Researcher: What is the target, and where does the binder sit?

Modeller: It is an alpha/beta hydrolase fold protein from Hyphomicrobiales, possibly a single domain of it. A nanobody sits on a patch of helices, strand and loops near the C-terminal end. All structures and binding outcomes here are predictions, with no experimental measurement behind them.

Researcher: The target sequence is: MDSAFIEPTLDAGAAVGQLVLVPGLGCTEQLFAGQVCRLARHSRVRFADTRRDDTIAGMARRLLEEVDGPFALAGLSMGGYVAMEVVRQAPSRVTRLALLDTTAAPDAESAREFRLKLSDLALRGHLDEVHEALWPRLVAPSRRDDAVLEGQVYSMLVATGGAAFARQQNAIIGRADSRPVLEGVAVPTLIVVGSEDIVTPVATAAEMAGLVPGARLTVVEGSGHLSTMEAAATVADAMEEWLTH

The starting nanobody, numbered sequentially rather than by an antibody scheme, is: EVQLVESGGGVVQPGGSLRLSCAASGFTSDINVSYWYRQAAGIERELIAAILDDGDTYYVDSVKGRFTISRDNSENTMYLQMNSLRAEDTGLYYCARLQDVSSRNPGYKTFEMSWGQGTLVTVSS

Computed backbone of the complex, before any changes:
């Protein structure tokens, strides 16, 4: 008779059950490969499908339809836009929020023409040219000659495909201003930014930290825009702490 | 121990100006981001302005063009110059800074918000 068998209580970690990860523009689940094993110790890890919709609101709606009940939510770049839109549509569903290498501001008008050019290249099957245009902006200067990392990033763009990439660009162009959404966030919140990120710089992350004053701001030294890949172990440490505390 | 002390609040007529000051001590220089918040009676604090290490600034739309955030690193002081004041600008004004609360992870730094006590601004006719 082993009625004395005691299962660990989850009262300290009771806020974690499932975690939804939302990839960025032209990315797949491989964006989070460096974190999944650590995070899966604490939550059932799920990935949002951002490839089938051409609005941020549509991507958020699909996420909410495909996942039942409450969840922790993390998004990188465009995935951060989706995460904030999920909070807007269904704030009670989100138990913890992580915003990685992203912004709450709407799209800059100055970016529109470049996005449309890249969408045209993508629709015509020129994903190598799309990659060449984006790559220097995506990573820290010290990582630009990292052929292994570049191959991984390019492989994600190819797997996304030109049609989905163009839909994602449309979603980014038309996105709402999410700063009012952040003002209402009361759940445990992590903000991560690479110190070398030129797409969504530290200033942008500091704006979000000001809008969610209870958030922790983590600056990843030497990382660019793809911090989950550029500093995989470091980001895993920050996300695991956020998920379990 | 970190400390933030606001000053410069007072009563002013609509269209007038005030300059708020915030003296900081005990903060590290790892990230020097400073914020001003405003709290009207019965409402939660709202971010109104921020300034980063590199000098980049943020303003909420309701104060943009009227308020200017700045700092003097030699005195560990930041300022909020408030011009063209309106009745809706009445409230408690807090300065805030990100405090380094990093633990043992060598690859990144972690920051949390730390607050001052507030200084009252009243805009009345």
């Amino acid at each position: 008779m082993d009625s004395a068998f005691i299962e660990p209580t989850l009262d300290a970690g009771a806020a974690v059950g499932q975690l939804v990860l939302v990839p960025g523009l032209g990315c797949t689940e491989q964006l989070f490969a460096g974190q999944v094993c650590r995070l899966a110790r604490h939550s059932r890890v799920r990935f949002a499908d951002t490839r089938r919709d051409d609005t941020i609101a549509g991507m958020a709606r699909r996420l909410l339809e495909e996942v039942d009940g409450p969840f922790a939510l993390a998004g990188l770049s465009m995935g951060g836009y989706v995460a904030m839109e999920v909070v807007r549509q269904a704030p009670s569903r989100v138990t913890r929020l992580a915003l990685l290498d992203t912004t709450a501001a709407p799209d800059a008008e100055s970016a529109r023409e470049f996005r449309l050019k890249l969408s045209d290249l993508a629709l015509r099957g020129h994903l190598d040219e799309v990659h060449e245009a984006l790559w220097p902006r995506l990573v820290a200067p010290s990582r630009r000659d990292d052929a292994v990392l570049e191959g991984q990033v390019y492989s994600m763009l190819v797997a996304t495909g030109g049609a989905a990439f163009a839909r994602q660009q449309n979603a980014i162009i038309g996105r709402a201003d999410s700063r009012p959404v952040l003002e209402g966030v009361a759940v445990p919140t992590l903000i991560v930014v690479g110190s070398e990120d030129i797409v969504t710089p530290v200033a942008t992350a500091a704006e979000m930290a000001g809008l969610v004053p209870g958030a922790r701001l983590t600056v990843v030294e030497g990382s660019g825009h793809l911090s989950t890949m550029e500093a995989a172990a470091t980001v895993a440490d920050a996300m695991e702490e956020w998920l379990t505390h | 121990e970190v400390q933030l002390v606001e000053s410069g609040g007072g009563v002013v007529q609509p269209g007038g100006s005030l300059r708020l000051s915030c003296a900081a001590s005990g903060f590290t220089s790892d990230i020097n981001v400073s914020y001003w918040y405003r709290q009207a009676a019965g409402i939660e604090r709202e971010l109104i302005a921020a300034i980063l290490d590199d000098g980049d600034t943020y303003y909420v739309d309701s104060v943009k063009g009227r308020f200017t955030i700045s700092r003097d690193n030699s005195e560990n002081t930041m300022y909020l110059q408030m011009n063209s004041l309106r009745a809706e600008d009445t409230g408690l004004y807090y300065c805030a800074r990100l405090q380094d609360v990093s633990s043992r992870n060598p690859g990144y730094k972690t920051f949390e918000m730390s607050w001052g006590q507030g200084t009252l601004v009243t805009v009345s006719s």

How do they meet?

Modeller: The binder's CDR3 pairs with a target strand through backbone hydrogen bonds to L217 and V219. CDR1, CDR2 and the framework cover the target helix from V202 to L211.

Researcher: The first trial makes binder mutations Y58K and K109L. Y58 in CDR2 grazes target R179 and E207, while K109 in CDR3 pairs with the backbone of target V219. What happens?

Modeller: A large predicted gain makes this the current lead. K58 packs against E207, and L109 keeps the backbone bond. Lysine may suit its acidic neighbour, but neither mutation can be credited separately.

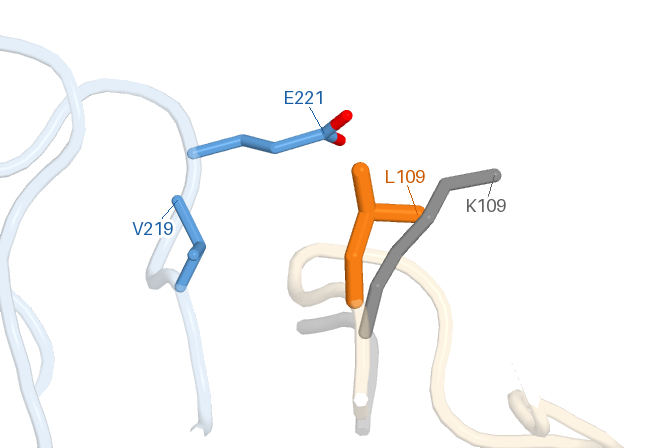
K109L beside target V219 and E221, with the old side chain gray, the new one orange and target residues blue. Dashes in these pictures mark polar contacts in a single prediction; only those that persist from model to model count as bonds in the text.

Researcher: What about Y35F? In CDR1, Y35 hydrogen-bonds to the backbone of target A206 and rests on G210.

Modeller: It is expected to hurt badly. The model cannot place the binder reliably. Phenylalanine lacks only the hydroxyl, suggesting that its hydrogen bond anchors the ring against the helix.

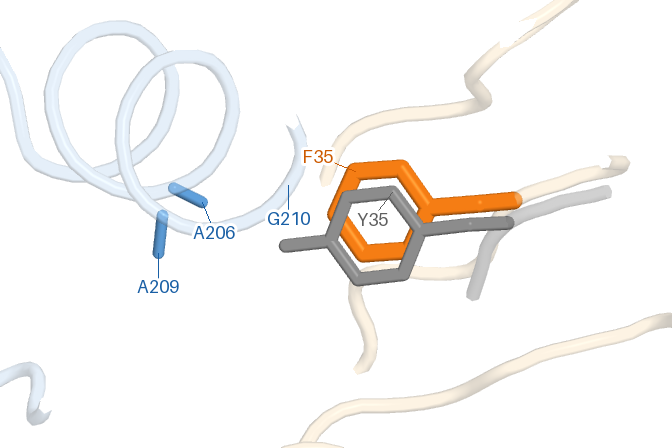
Y35F beside target A206, A209 and G210.

Researcher: And Y35H with D54I? That changes the same tyrosine and a CDR2 aspartate brushing target A203.

Modeller: The pair is far less likely to bind, by the model, and its position is uncertain. Histidine may be too short to reach the A206 backbone, though D54I could contribute.

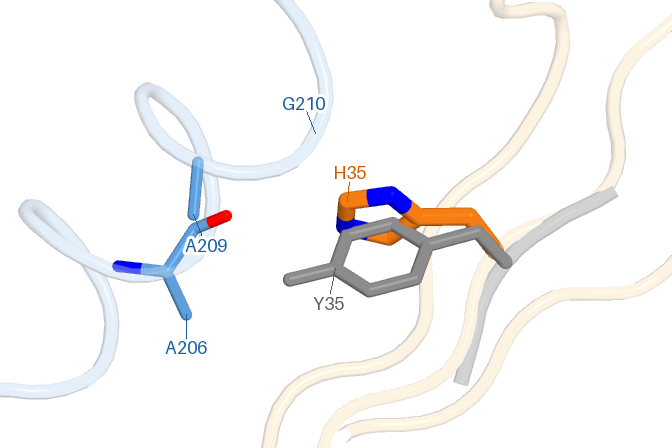
Y35H, overlaid on the earlier design's pose, with target A206, A209 and G210.

Researcher: How do K58R and L98R fare? K58 lies against target E207, and L98 in CDR3 skims target A209 and L217.

Modeller: They bring a large predicted loss, with no dependable arrangement. Arginine at 98 may push bulk and charge into nonpolar surroundings, but the two effects cannot be separated.

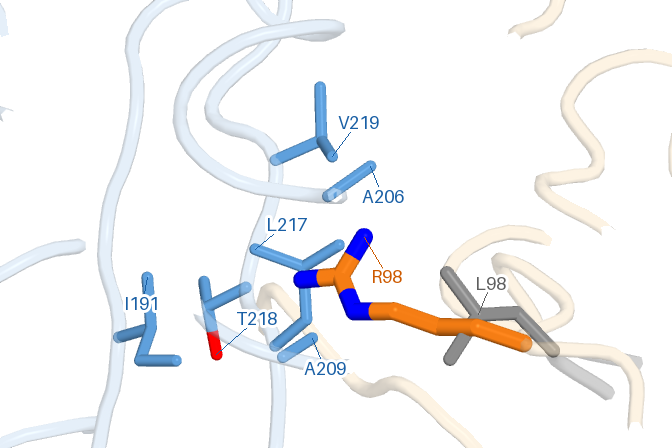
L98R, overlaid on the earlier design's pose, with target residues including A206, A209 and L217.

Researcher: What does Y35V do, replacing the tyrosine that meets target A206 and G210?

Modeller: Predicted binding falls sharply, and no clear docking emerges. Valine offers neither ring nor hydroxyl, so it probably cannot cover the glycine or bond to the backbone.

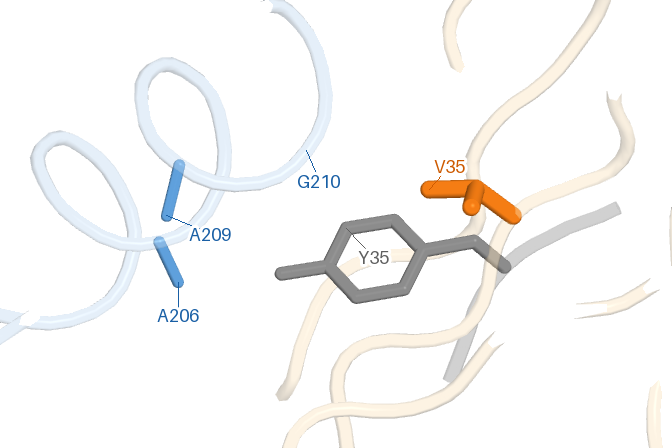
Y35V beside target A206, A209 and G210.

Researcher: Take T110Y with F111L, in CDR3. T110 contacts target R216, while F111 pairs with the target's L217 backbone and leans on V219.

Modeller: Together they are expected to hurt greatly, leaving the placement unresolved. Leucine can still make backbone bonds, so lost aromatic packing or crowding by the new tyrosine may be responsible.

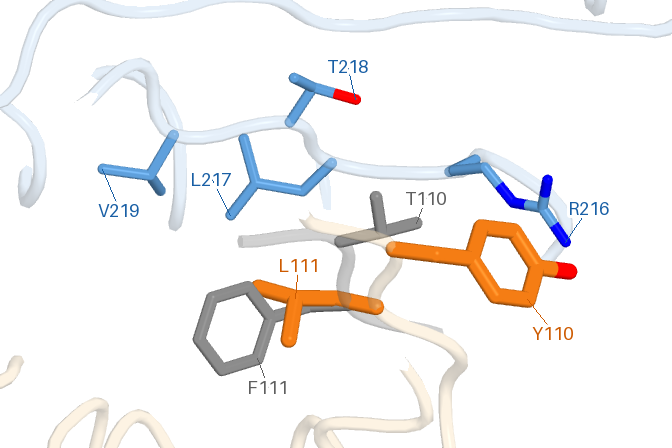
F111L and T110Y, overlaid on the earlier design's pose, with target R216 through V219.

Researcher: And M113I, where the CDR3 methionine rests on target P213?

Modeller: That is expected to help, and it joins the current lead. Isoleucine keeps the same contact. Its less flexible, branched side chain may settle against the proline ring more readily.

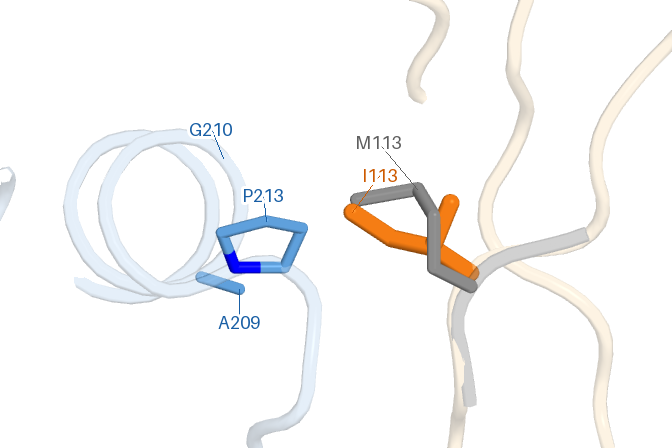
M113I beside target A209, G210 and P213.

Researcher: What about L98V? The leucine now lightly touches target A206, A209 and L217.

Modeller: The predicted loss is large, with no trustworthy pose. Such light contacts hardly explain it. Leucine's extra length may fill space or support the shape of CDR3.

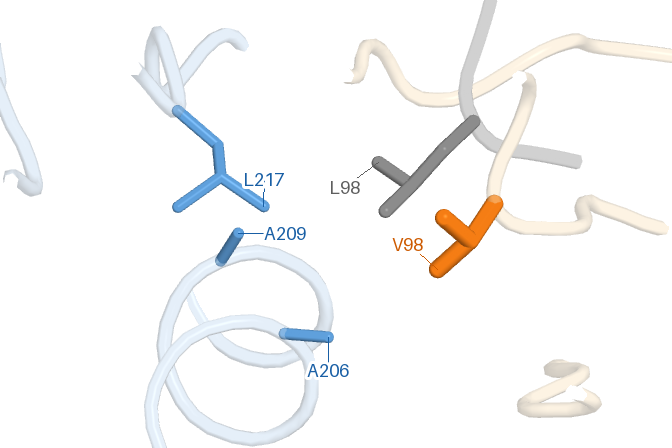
L98V beside target A206, A209 and L217.

Researcher: How does D54I do alone, replacing the aspartate that brushes target A203?

Modeller: It is less likely to bind, by the model. I54 finds no lasting contact, and binder L52 loses its packing against target A206. The aspartate may help hold CDR2 in shape.

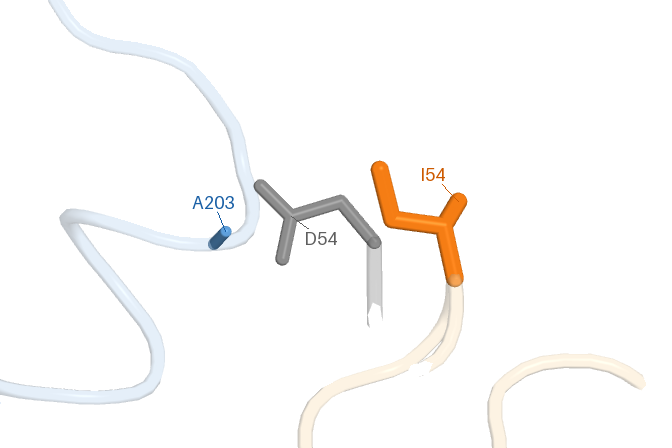
D54I beside target A203.

Researcher: And E112W? This CDR3 glutamate lies against target R216 and forms a salt bridge with it.

Modeller: That gives a large predicted loss. Tryptophan still touches R216 but cannot pair with its charge. Binder F111 gains packing against target L217, while binder I113 loses target P213. Both the missing charge and the added bulk may matter.

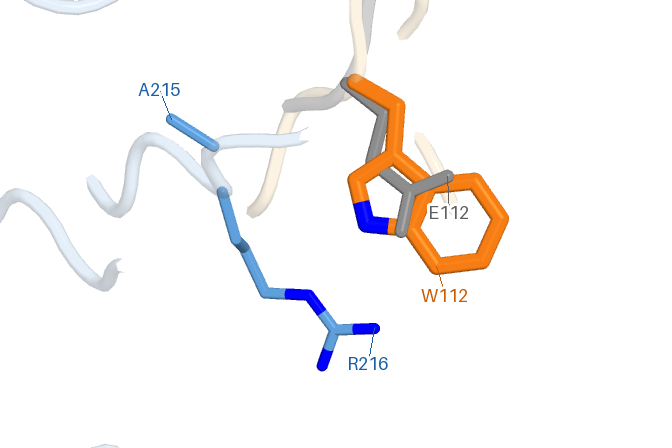
E112W beside target A215 and R216.

Researcher: What of D100E, at a CDR3 position without any consistent target contact?

Modeller: It is more likely to bind, by the model, and enters the current lead. E100 has no consistent contact either. Elsewhere, binder L109 gains packing against target E221, and binder K58 comes near the similarly charged target R179. The benefit may be indirect, through loop shape, but the contacts do not settle it.

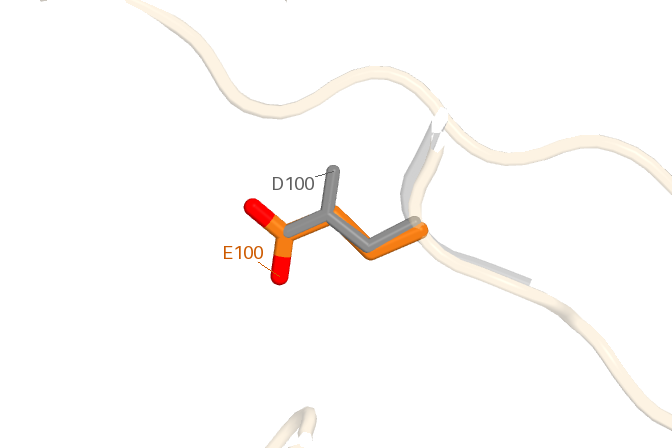
D100E, with no target residue close enough to draw.

Researcher: Consider I31Q with I113Y. I31 in CDR1 now sits against target V219, and I113 against target P213.

Modeller: Expected binding drops steeply, and the model finds no convincing placement. Glutamine may weaken a nonpolar contact, or tyrosine may crowd the proline.

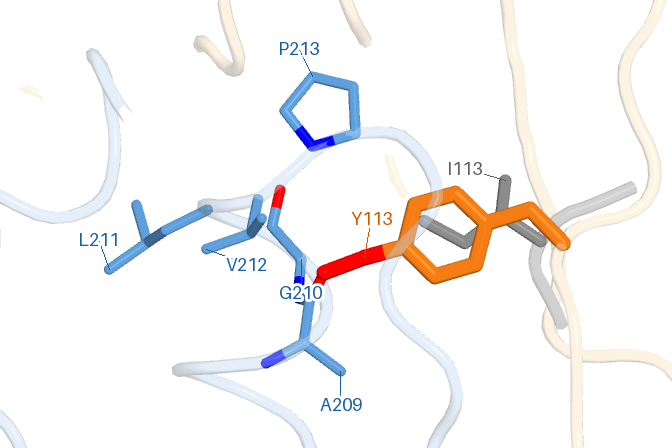
I113Y beside target A209 through P213.

Researcher: And G107E? This CDR3 glycine makes a backbone-to-backbone hydrogen bond with target E221.

Modeller: The prediction is essentially unchanged, so the current lead keeps glycine. E107 hydrogen-bonds to target T234 instead, perhaps trading one bond for a comparable one.

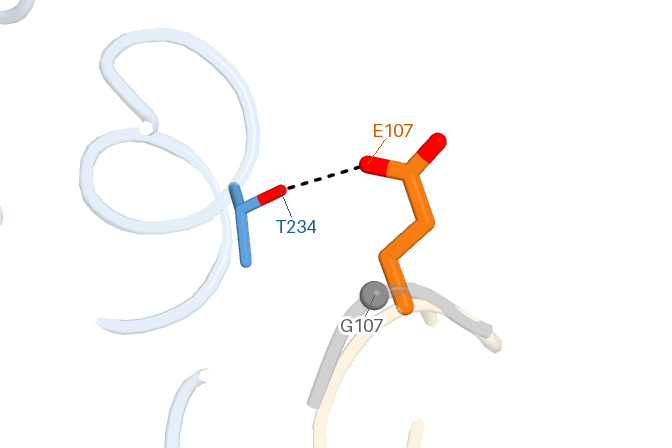
G107E beside target T234.

Researcher: What about Y35D with F111S? The tyrosine meets target A206 and G210, and the phenylalanine meets target L217 and V219.

Modeller: This is a heavy predicted loss, without a reliable pose. Small polar residues in place of both rings probably strip packing from helix and strand alike.

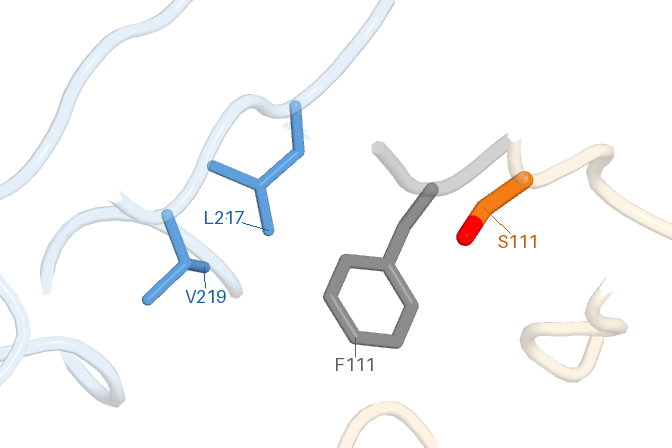
F111S, overlaid on the earlier design's pose, with target L217 and V219.

Researcher: And F111W with E112Q? F111 has those same strand contacts, while E112 now only grazes target R216.

Modeller: The variant is much less likely to bind, by the model. W111 keeps the backbone bond but packs against L217 instead of V219. Q112 contacts R216 and hydrogen-bonds to the backbone of target G214. Meanwhile, binder L52 loses target A206 and E207, and binder K58 moves away from target R179. The new contacts may come at the cost of shifting CDR2 off the helix.

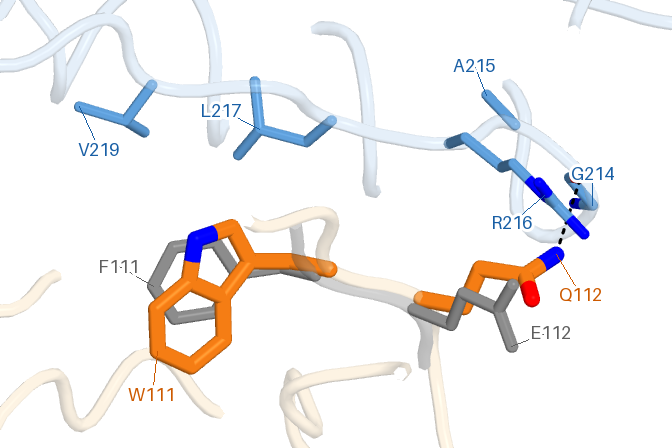
F111W and E112Q beside target G214 through L217, and V219.

Researcher: How about L98E with G107S? L98 skims target A206 and L217, and G107 bonds to the backbone of target E221.

Modeller: They are expected to hurt severely, and the binder's position is unclear. A charge at 98 may suit those nonpolar neighbours poorly, though serine's share is unknown.

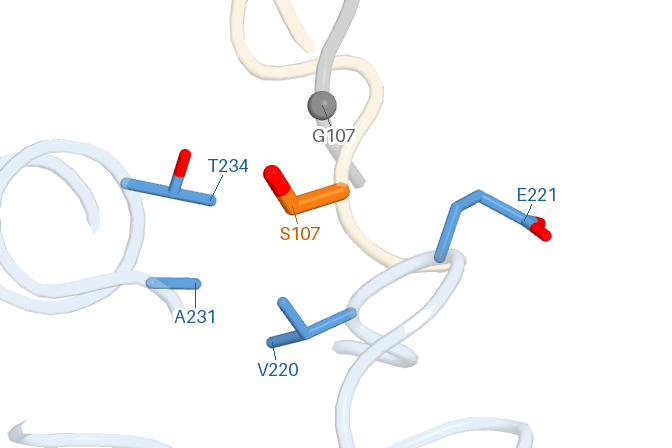
G107S, overlaid on the earlier design's pose, with target V220, E221, A231 and T234.

Researcher: And R104I, replacing a CDR3 arginine that holds no stable target contact?

Modeller: Predicted binding stays about level, and the mutation is not kept. Isoleucine makes no stable contact either, suggesting that this position contributes little to the interface.

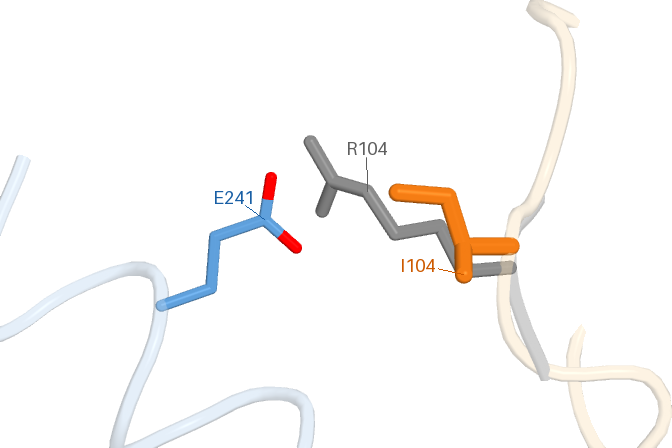
R104I with target E241.

Researcher: Which design comes out best overall?

Modeller: The one carrying Y58K, D100E, K109L and M113I. It is far more likely to bind than the start, by the model, and its interface is predicted with confidence.

Its sequence is: EVQLVESGGGVVQPGGSLRLSCAASGFTSDINVSYWYRQAAGIERELIAAILDDGDTKYVDSVKGRFTISRDNSENTMYLQMNSLRAEDTGLYYCARLQEVSSRNPGYLTFEISWGQGTLVTVSS

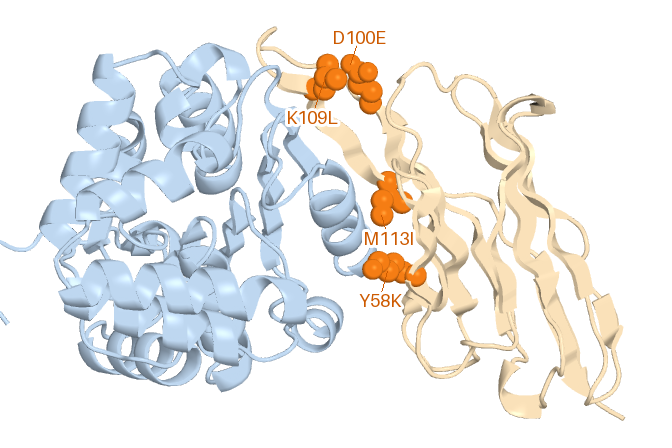
The whole final complex, with the target pale blue, the binder pale orange and side chains that differ from the start as orange spheres.

Researcher: What does this target want from a binder?

Modeller: At the helix, the predictions favor tyrosines that reach the target backbone: binder Y35 to A206 and Y37 to G210. The evidence is clearest for Y35, where even losing the hydroxyl is costly. Binder V33, L47 and L52 add nonpolar packing around them.

Along the strand and the loop beyond it, they favor backbone pairing from binder positions 107, 109 and 111 to target E221, V219 and L217. Hydrophobic side chains flank that pairing, with binder I31 and F111 on target V219, and binder Y108 across target T218, V220, T234 and A238. Target P213 is covered by binder W115 and position 113, where isoleucine is preferred to methionine.

The predictions also favor the binder's D54, L98, E100 and E112, despite their sparse or absent contacts, and K58 with L109 as a pair. Positions 104 and 107 each tolerate a substitution. They argue against replacing Y35, shortening L98, or putting isoleucine at 54 or tryptophan at 112. Charge at 98 and replacements for F111 also look unfavorable, although those come only alongside other mutations.